Antibody Fv replacements against a Rhodospirillales cyclase

Target cyclase: MWTGDEADRPPLDIDARWIRVTEVRSPFVLFEFTIGDPDLTVELIMPYPAFEEFRRVQHAIVDISPEAAAPLRALAARTPAAVAM

Starting Fv: VH: DVQLQESGPSLVKPSQTLSLTCSVTGDSIYPNAESWIRKFPGNRLEYMGYVLYINFTYYNPSLKSRISITRDTSKNQYYLDLNSVTTEDTATYYCANVFADYWGQGTLVTVSA VL: DIVLTQSPATLSVTPGNSVSLSCRASQSDDGFNHWYQQKSHESPRLLIKYADTLASGIPSRFSGSGSGTDFTLSINSVETEDFGMYFCQQLDVNHFTFGGGTKLEIK

Predicted starting complex, target first:
């Protein structure tokens, strides 16, 4: 989410896709997904392999909340690469 | 507060399809992610599967040829269909969120000729 | 498939005493162990998540420990409201499994 003043705000990219990981409840990843308009956001839950495929297919920019960072790394480390695809 | 409520028939004949509905009301912090769990006589629990917002599903491999879990977001309802039931499918059926930390009250379904 | 074996099947205890309930997985998985309580005529209630984390609203007399294949639920100073069934669960991408349960009853 953009937080600077309006003069420093990057141009709106209607094709940009953002993911903000808000929580990990193994094996599920909870995240916000935004397309184009930063105010248009949906909340999603996916098991980690599906989350990774979704992130890749969407070419999304990923932001991870501080609370989710360590659990997400642990979950990613436990998931074989073939299952993750 | 979120509430989950199971509904459907209490008696189903062998070889028929068991169909149940879960109605979700109230404000859930984990929207659009619903699971089904059943409890057999003798207190054994079985996680049956789940459905997510984008219709991503997981089914327990022991059930995968017979089970379907679907949803209708306009009604905030989730559905269980279990095909070709036998007396071994007699159980109390619960809907719950995918984490199993919020459960409905359960509905007993008996499969009997 | 992962099998979760809970022991003992039945545990009789006098209120005020402490107990430990065991859950053993047939193989180690990278999923997490959760514990549920189910009283007569009620739905299951989450007690412990991720082997050792107390769920919201659960009294501190409950605690969990363990890793790998061996997990324990402990209840310090059992109260009369604690009697009922206790289930462990493993939750992993490929495994959503419950144990067979332990019945906690008054001695």
């Amino acid at each position: 989410m953009w937080t600077g003043d309006e003069a420093d705000r990057p141009p709106l990219d209607i094709d940009a896709r953002w993911i903000r990981v808000t929580e990990v409840r193994s094996p599920f990843v909870l995240f916000e997904f935004t397309i184009g308009d930063p105010d248009l956001t949906v909340e999603l839950i996916m098991p980690y392999p599906a989350f990774e495929e979704f992130r890749r297919v969407q070419h999304a920019i990923v932001d991870i909340s501080p609370e989710a960072a360590a659990p997400l790394r642990a979950l990613a480390a436990r998931t074989p690469a073939a299952v993750a695809m | 507060d979120v509430q989950l409520q199971e509904s459907g028939p209490s008696l189903v004949k062998p070889s028929q399809t068991l169909s149940l509905t879960c109605s979700v009301t109230g404000d859930s912090i984990y929207p659009n992610a619903e699971s089904w769990i059943r409890k057999f006589p003798g207190n054994r629990l079985e996680y049956m599967g789940y459905v997510l917002y984008i219709n991503f599903t997981y089914y327990n491999p022991s059930l995968k040829s017979r089970i379907s879990i679907t949803r209708d977001t306009s009604k905030n309802q989730y559905y269980l269909d279990l095909n070709s039931v036998t007396t071994e499918d007699t159980a109390t059926y619960y809907c719950a969120n995918v984490f199993a930390d919020y459960w409905g009250q359960g509905t007993l379904v008996t499969v009997s000729a | 498939d992962i099998v979760l074996t809970q022991s003992p099947a039945t545990l009789s205890v006098t209120p005020g005493n402490s107990v430990s309930l065991s859950c053993r997985a047939s193989q180690s998985d990278d999923g997490f162990n959760h514990w549920y309580q189910q009283k007569s005529h009620e739905s299951p209630r989450l007690l412990i998540k991720y082997a050792d984390t107390l769920a919201s609203g659960i009294p501190s007399r409950f605690s969990g420990s363990g890793s790998g294949t061996d997990f324990t639920l402990s209840i310090n100073s059992v109260e009369t409201e604690d009697f009922g069934m206790y289930f462990c669960q493993q939750l992993d991408v490929n495994h959503f499994t419950f144990g067979g349960g332990t019945k906690l009853e008054i001695k």

The site lay on the target's strands around Arg25 and Ile45, the Ser26–Pro27 loop, and helices bearing Pro49 and Arg78. It offered a hydrophobic patch, including Phe28, Leu30 and Ile45, bordered by charged residues. Binder residues are marked VH or VL and numbered sequentially along each chain; unmarked residues are the target's. All structures and binding effects here were computed, so they are plausible estimates rather than measurements.

The first step, VL p.Phe32Trp + p.Val93Asn, reduced predicted binding. VL Phe32 had rested against Ser26 and Arg78, and VL Val93 against Pro27 and Pro49. The variant could not be placed reliably, so either the larger ring or the polar amide could have been responsible.

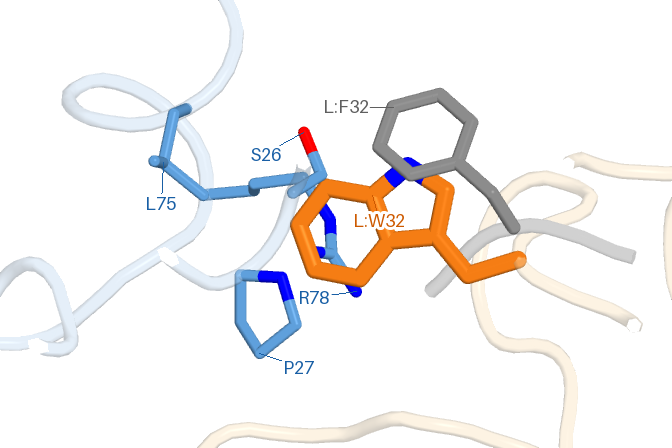
VL p.Phe32Trp near target Ser26, Pro27 and Arg78, with the old side chain gray, the new one orange and target residues blue. Each close-up shows one of several predicted models, with close polar atoms joined by dashes; some don't hold up in repeat predictions, and the text doesn't count them.

VH p.Phe99Lys + VL p.Tyr50Asp was expected to give a weaker binder. VH Phe99 in CDR-H3 had covered Arg25, Phe28, Leu30 and Ile45, while VL Tyr50 hydrogen-bonded to the Ser26 backbone. No dependable pose emerged. Lysine seemed ill suited to a greasy patch beside an arginine, although its effect was not isolated.

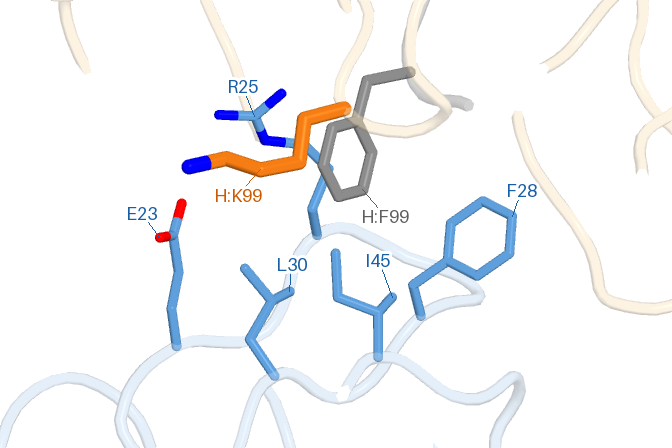
VH p.Phe99Lys with target Arg25, Phe28, Leu30 and Ile45.

With VH p.Tyr30Leu + p.Asp101Glu, predicted binding was reduced. VH Tyr30 had hydrogen-bonded to Glu23 and Arg25 and lain against Leu30 and Ile45, and VH Asp101 had formed a salt bridge with Arg25. Leucine lacked the hydroxyl and glutamate lengthened the acid, but the resulting geometry was uncertain.

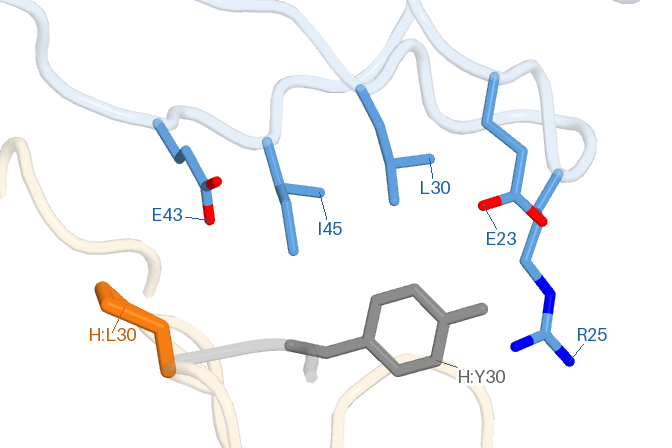
VH p.Tyr30Leu, overlaid on the earlier pose, with target Glu23, Arg25 and Ile45.

VH p.Tyr30Gln + p.Tyr50Asn lowered predicted binding. It removed the VH Tyr30 ring from Arg25, Leu30 and Ile45, and the VH Tyr50 ring from Phe28. Small amides probably could not supply that packing, though no trustworthy complex was available to show it.

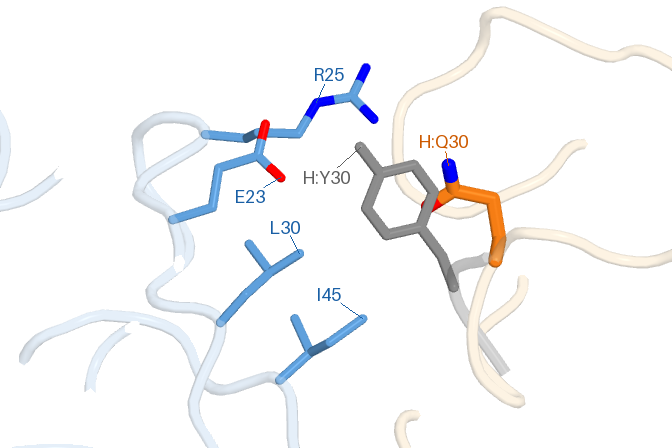
VH p.Tyr30Gln with target Glu23, Arg25, Leu30 and Ile45.

VH p.Asp101Gly alone made an expected weaker binder. Glycine removed the carboxylate that had paired with Arg25, and the Fv had no well-defined placement. Losing the salt bridge was a likely cause, perhaps along with a looser CDR-H3.

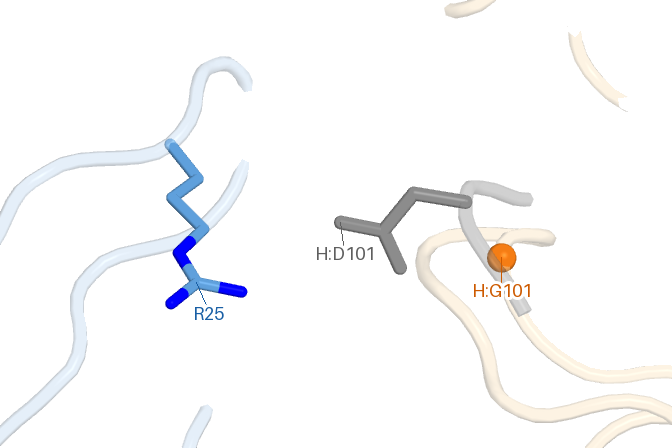
VH p.Asp101Gly beside target Arg25.

VH p.Phe56Tyr improved predicted binding and became the baseline. This CDR-H2 ring sat against Pro47 and Ala50 both before and after. The hydroxyl may have suited a partly exposed position, but no new contact explained the gain.

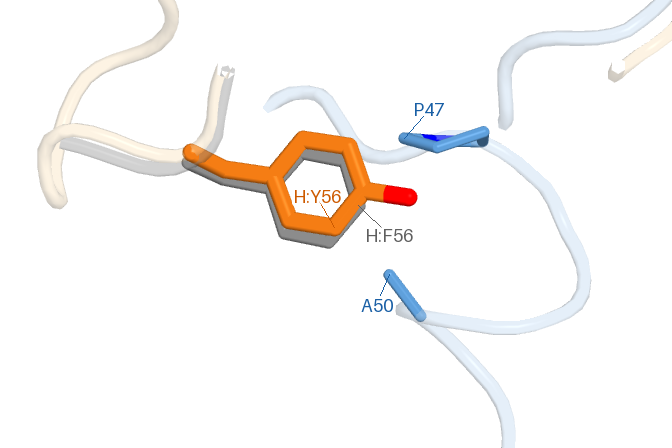
VH p.Phe56Tyr beside target Pro47 and Ala50.

After VH p.Tyr53Arg + p.Ile54Leu, predicted binding was greatly improved, and both replacements joined the baseline. VH Arg53 kept the tyrosine's contacts with Val42 and Leu44 and added a hydrogen bond to the Glu43 backbone. VH Leu54 met Leu44, whereas isoleucine had met Met46, and VL Asp30 regained packing against Arg78. Arginine's long stem and donor tip plausibly suited this strand, but the credit belonged to the pair.

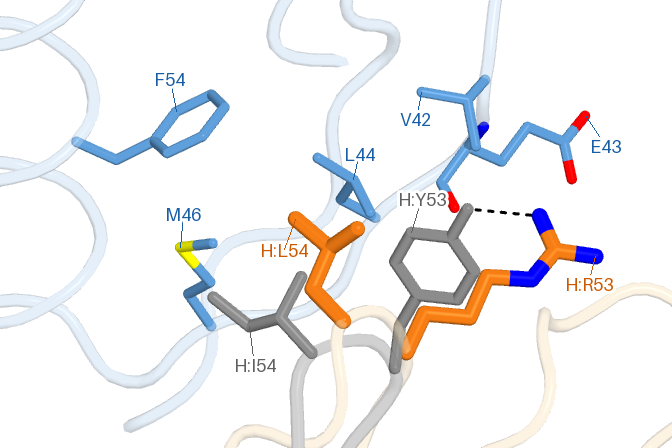
VH p.Tyr53Arg + p.Ile54Leu with target Val42, Glu43, Leu44 and Met46.

The next step, VL p.Asp30Tyr + p.Val93Asn, reduced predicted binding. VL Tyr30 only grazed Arg78, where aspartate had packed, and VL Asn93 kept Pro49 but lost Pro27. Both the missing negative charge and the thinner proline contact could have mattered.

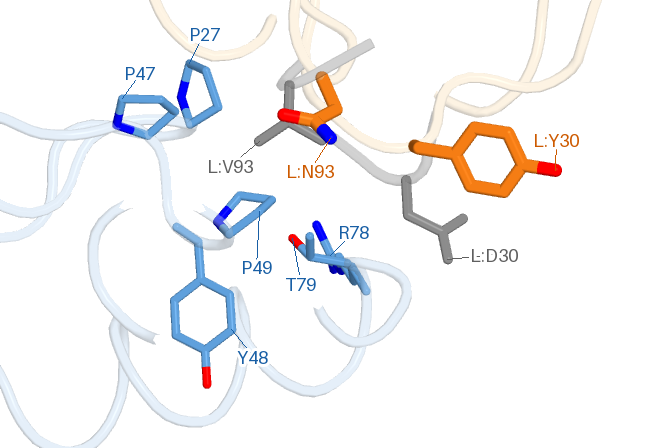
VL p.Asp30Tyr + p.Val93Asn with target Pro27, Pro49 and Arg78.

VH p.Leu52Arg + VL p.Leu91Lys was expected to be a far weaker binder. VH Leu52 had touched Ile45, and VL Leu91 had touched Pro27. Long cationic side chains were probably costly against these nonpolar residues, although the variant's pose was unresolved.

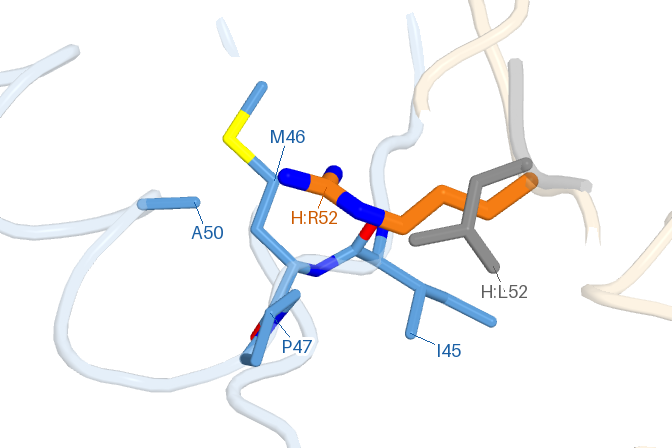
VH p.Leu52Arg, overlaid on the earlier pose, with target Ile45, Met46 and Pro47.

With VH p.Ile29Arg + VL p.Leu91Ser, predicted binding improved, giving a new baseline. VH position 29 stayed marginal, brushing Glu23 instead of Glu43. VL Ser91 retained the Pro27 contact, lay against Ser26, and hydrogen-bonded to Ser26 and Arg78; its backbone and that of VL Asp92 also bonded to Arg78. VH Tyr50 gained Pro47 and VL Phe96 gained Pro27. In exchange, VH Leu52 lost its packing on Ile45, VL Asp30 its packing on Arg78, and VL Tyr50 its bond to Ser26. The contacts suggested that a small hydroxyl let CDR-L3 settle closer, but neither replacement was tried alone.

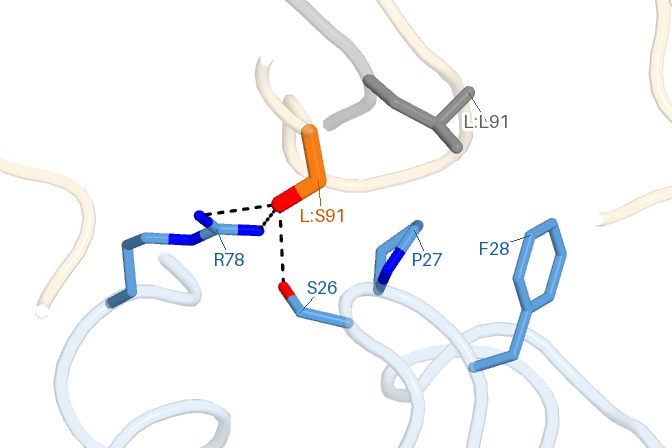
VL p.Leu91Ser with target Ser26, Pro27, Phe28 and Arg78.

VH p.Tyr56Trp reduced predicted binding. Tryptophan still lay against Pro47 and Ala50, so the contacts left the loss unexplained. Since tyrosine had also outperformed phenylalanine, a single ring with a polar tip seemed to fit best.

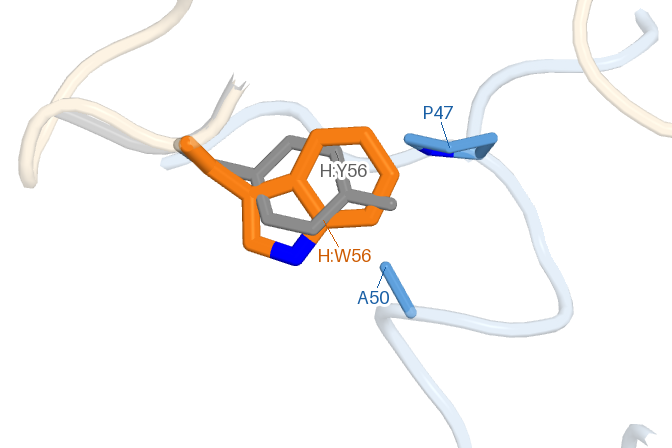
VH p.Tyr56Trp beside target Pro47 and Ala50.

For VH p.Arg53His + p.Asp101Ser, predicted binding was sharply reduced. VH His53 contacted Leu44 and Ile45 but lacked arginine's bond to the Glu43 backbone, and VH Ser101 made no lasting contact in place of the Arg25 salt bridge. A hydrogen bond gained between VH Tyr30 and Arg25 apparently did not compensate.

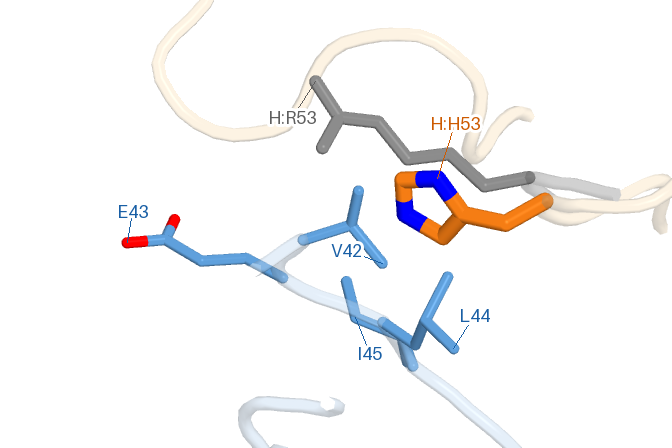
VH p.Arg53His with target Val42, Glu43, Leu44 and Ile45.

VH p.Leu52Glu was expected to bind much more weakly. Leucine had only skimmed Ile45, Met46 and Pro47, yet the variant gave no credible pose. Burying a charge near this nonpolar stretch, or disturbing CDR-H2, could have cost more than those light contacts implied.

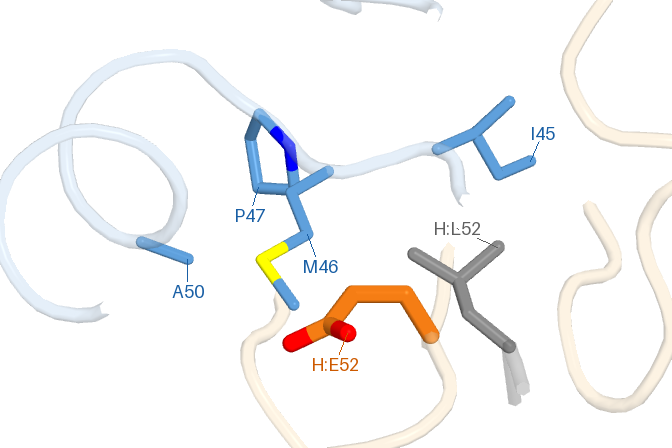
VH p.Leu52Glu with target Ile45, Met46, Pro47 and Ala50.

VH p.Asp101Thr reduced predicted binding. Threonine scarcely reached Arg25, where aspartate had formed a salt bridge. Together with the glycine result, this pointed to a need for the charge pair.

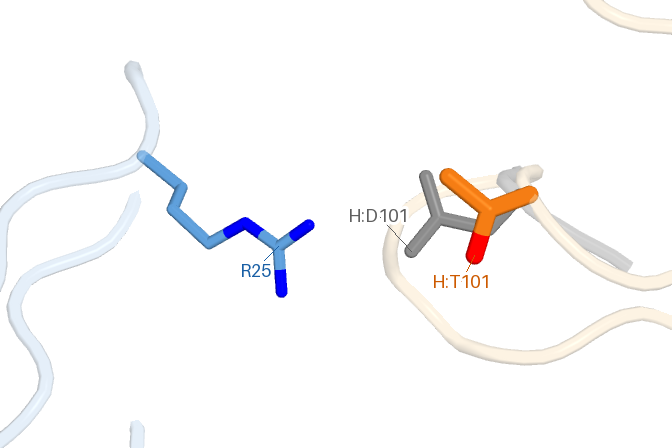
VH p.Asp101Thr beside target Arg25.

On its own, VL p.Val93Asn gave an expected weaker binder. Valine's packing against Pro49 gave way to glancing contacts with Pro27, Pro47, Arg78 and Thr79, and VL Asp92 lost its backbone bond to Arg78. VH Leu52 and VH Arg53 recovered Ile45 and Val42, respectively, but the proline surface apparently preferred a nonpolar partner.

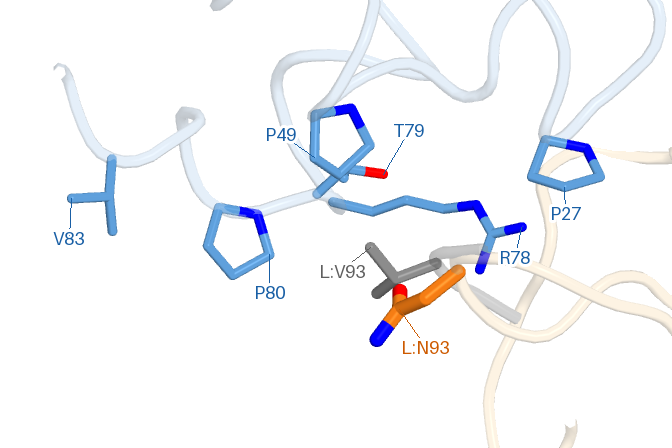
VL p.Val93Asn with target Pro27, Pro49, Arg78 and Thr79.

VL p.Phe32Asp left predicted binding essentially unchanged and was not carried forward. The ring's contact with Ser26 disappeared, while VL Asp32 and VL Asp30 formed salt bridges with Arg78. That arginine lost hydrogen bonds to the VL Ser91 side chain and VL Asp92 backbone, so it seemed merely to have traded partners.

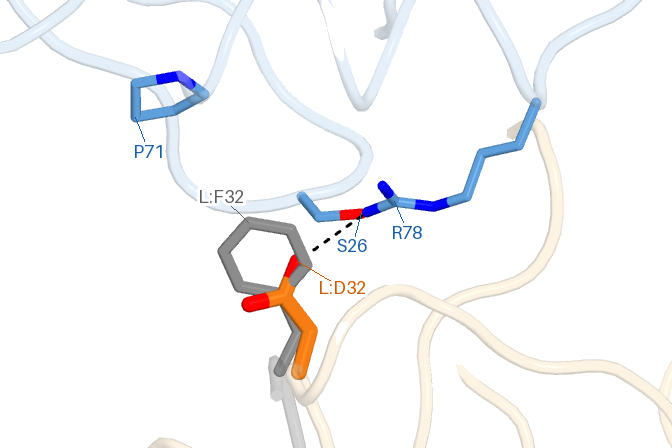
VL p.Phe32Asp with target Ser26, Pro71 and Arg78.

The best design overall carried VH p.Ile29Arg + p.Tyr53Arg + p.Ile54Leu + p.Phe56Tyr and VL p.Leu91Ser. Its interface was modelled with confidence, and it was expected to be a far stronger binder than the start.

Final Fv: VH: DVQLQESGPSLVKPSQTLSLTCSVTGDSRYPNAESWIRKFPGNRLEYMGYVLRLNYTYYNPSLKSRISITRDTSKNQYYLDLNSVTTEDTATYYCANVFADYWGQGTLVTVSA VL: DIVLTQSPATLSVTPGNSVSLSCRASQSDDGFNHWYQQKSHESPRLLIKYADTLASGIPSRFSGSGSGTDFTLSINSVETEDFGMYFCQQSDVNHFTFGGGTKLEIK

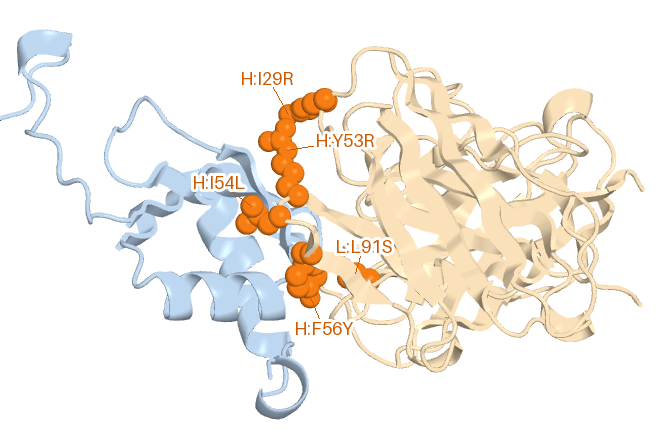
The final complex, with the target pale blue, the binder pale orange and side chains that differ from the start as orange spheres.

The predictions favored aromatic and nonpolar cover over Phe28, Leu30 and Ile45, supplied by VH Tyr30, Tyr50, Val98 and Phe99 together with VL Phe96. Nearby, they favored tyrosine at VH 56 against Pro47 and Ala50, and valine at VL 93 against Pro49. At the polar rim, they favored aspartate at VH 101 facing Arg25, with VH Tyr30 bonding to Glu23. Paired replacements also supported arginine at VH 53 for the Glu43 backbone, leucine at VH 54 against Leu44 and target Phe54, and serine at VL 91 for Ser26 and Arg78.

The predictions argued against a charge at VH 52, a neutral residue at VH 101, tryptophan at VH 56 and asparagine at VL 93. Lysine at VH 99 or VL 91 and loss of the tyrosines at VH 30 and 50 looked unfavorable too, though only in combinations. Extra salt bridges to Arg78 brought no predicted benefit when they displaced its hydrogen bonds.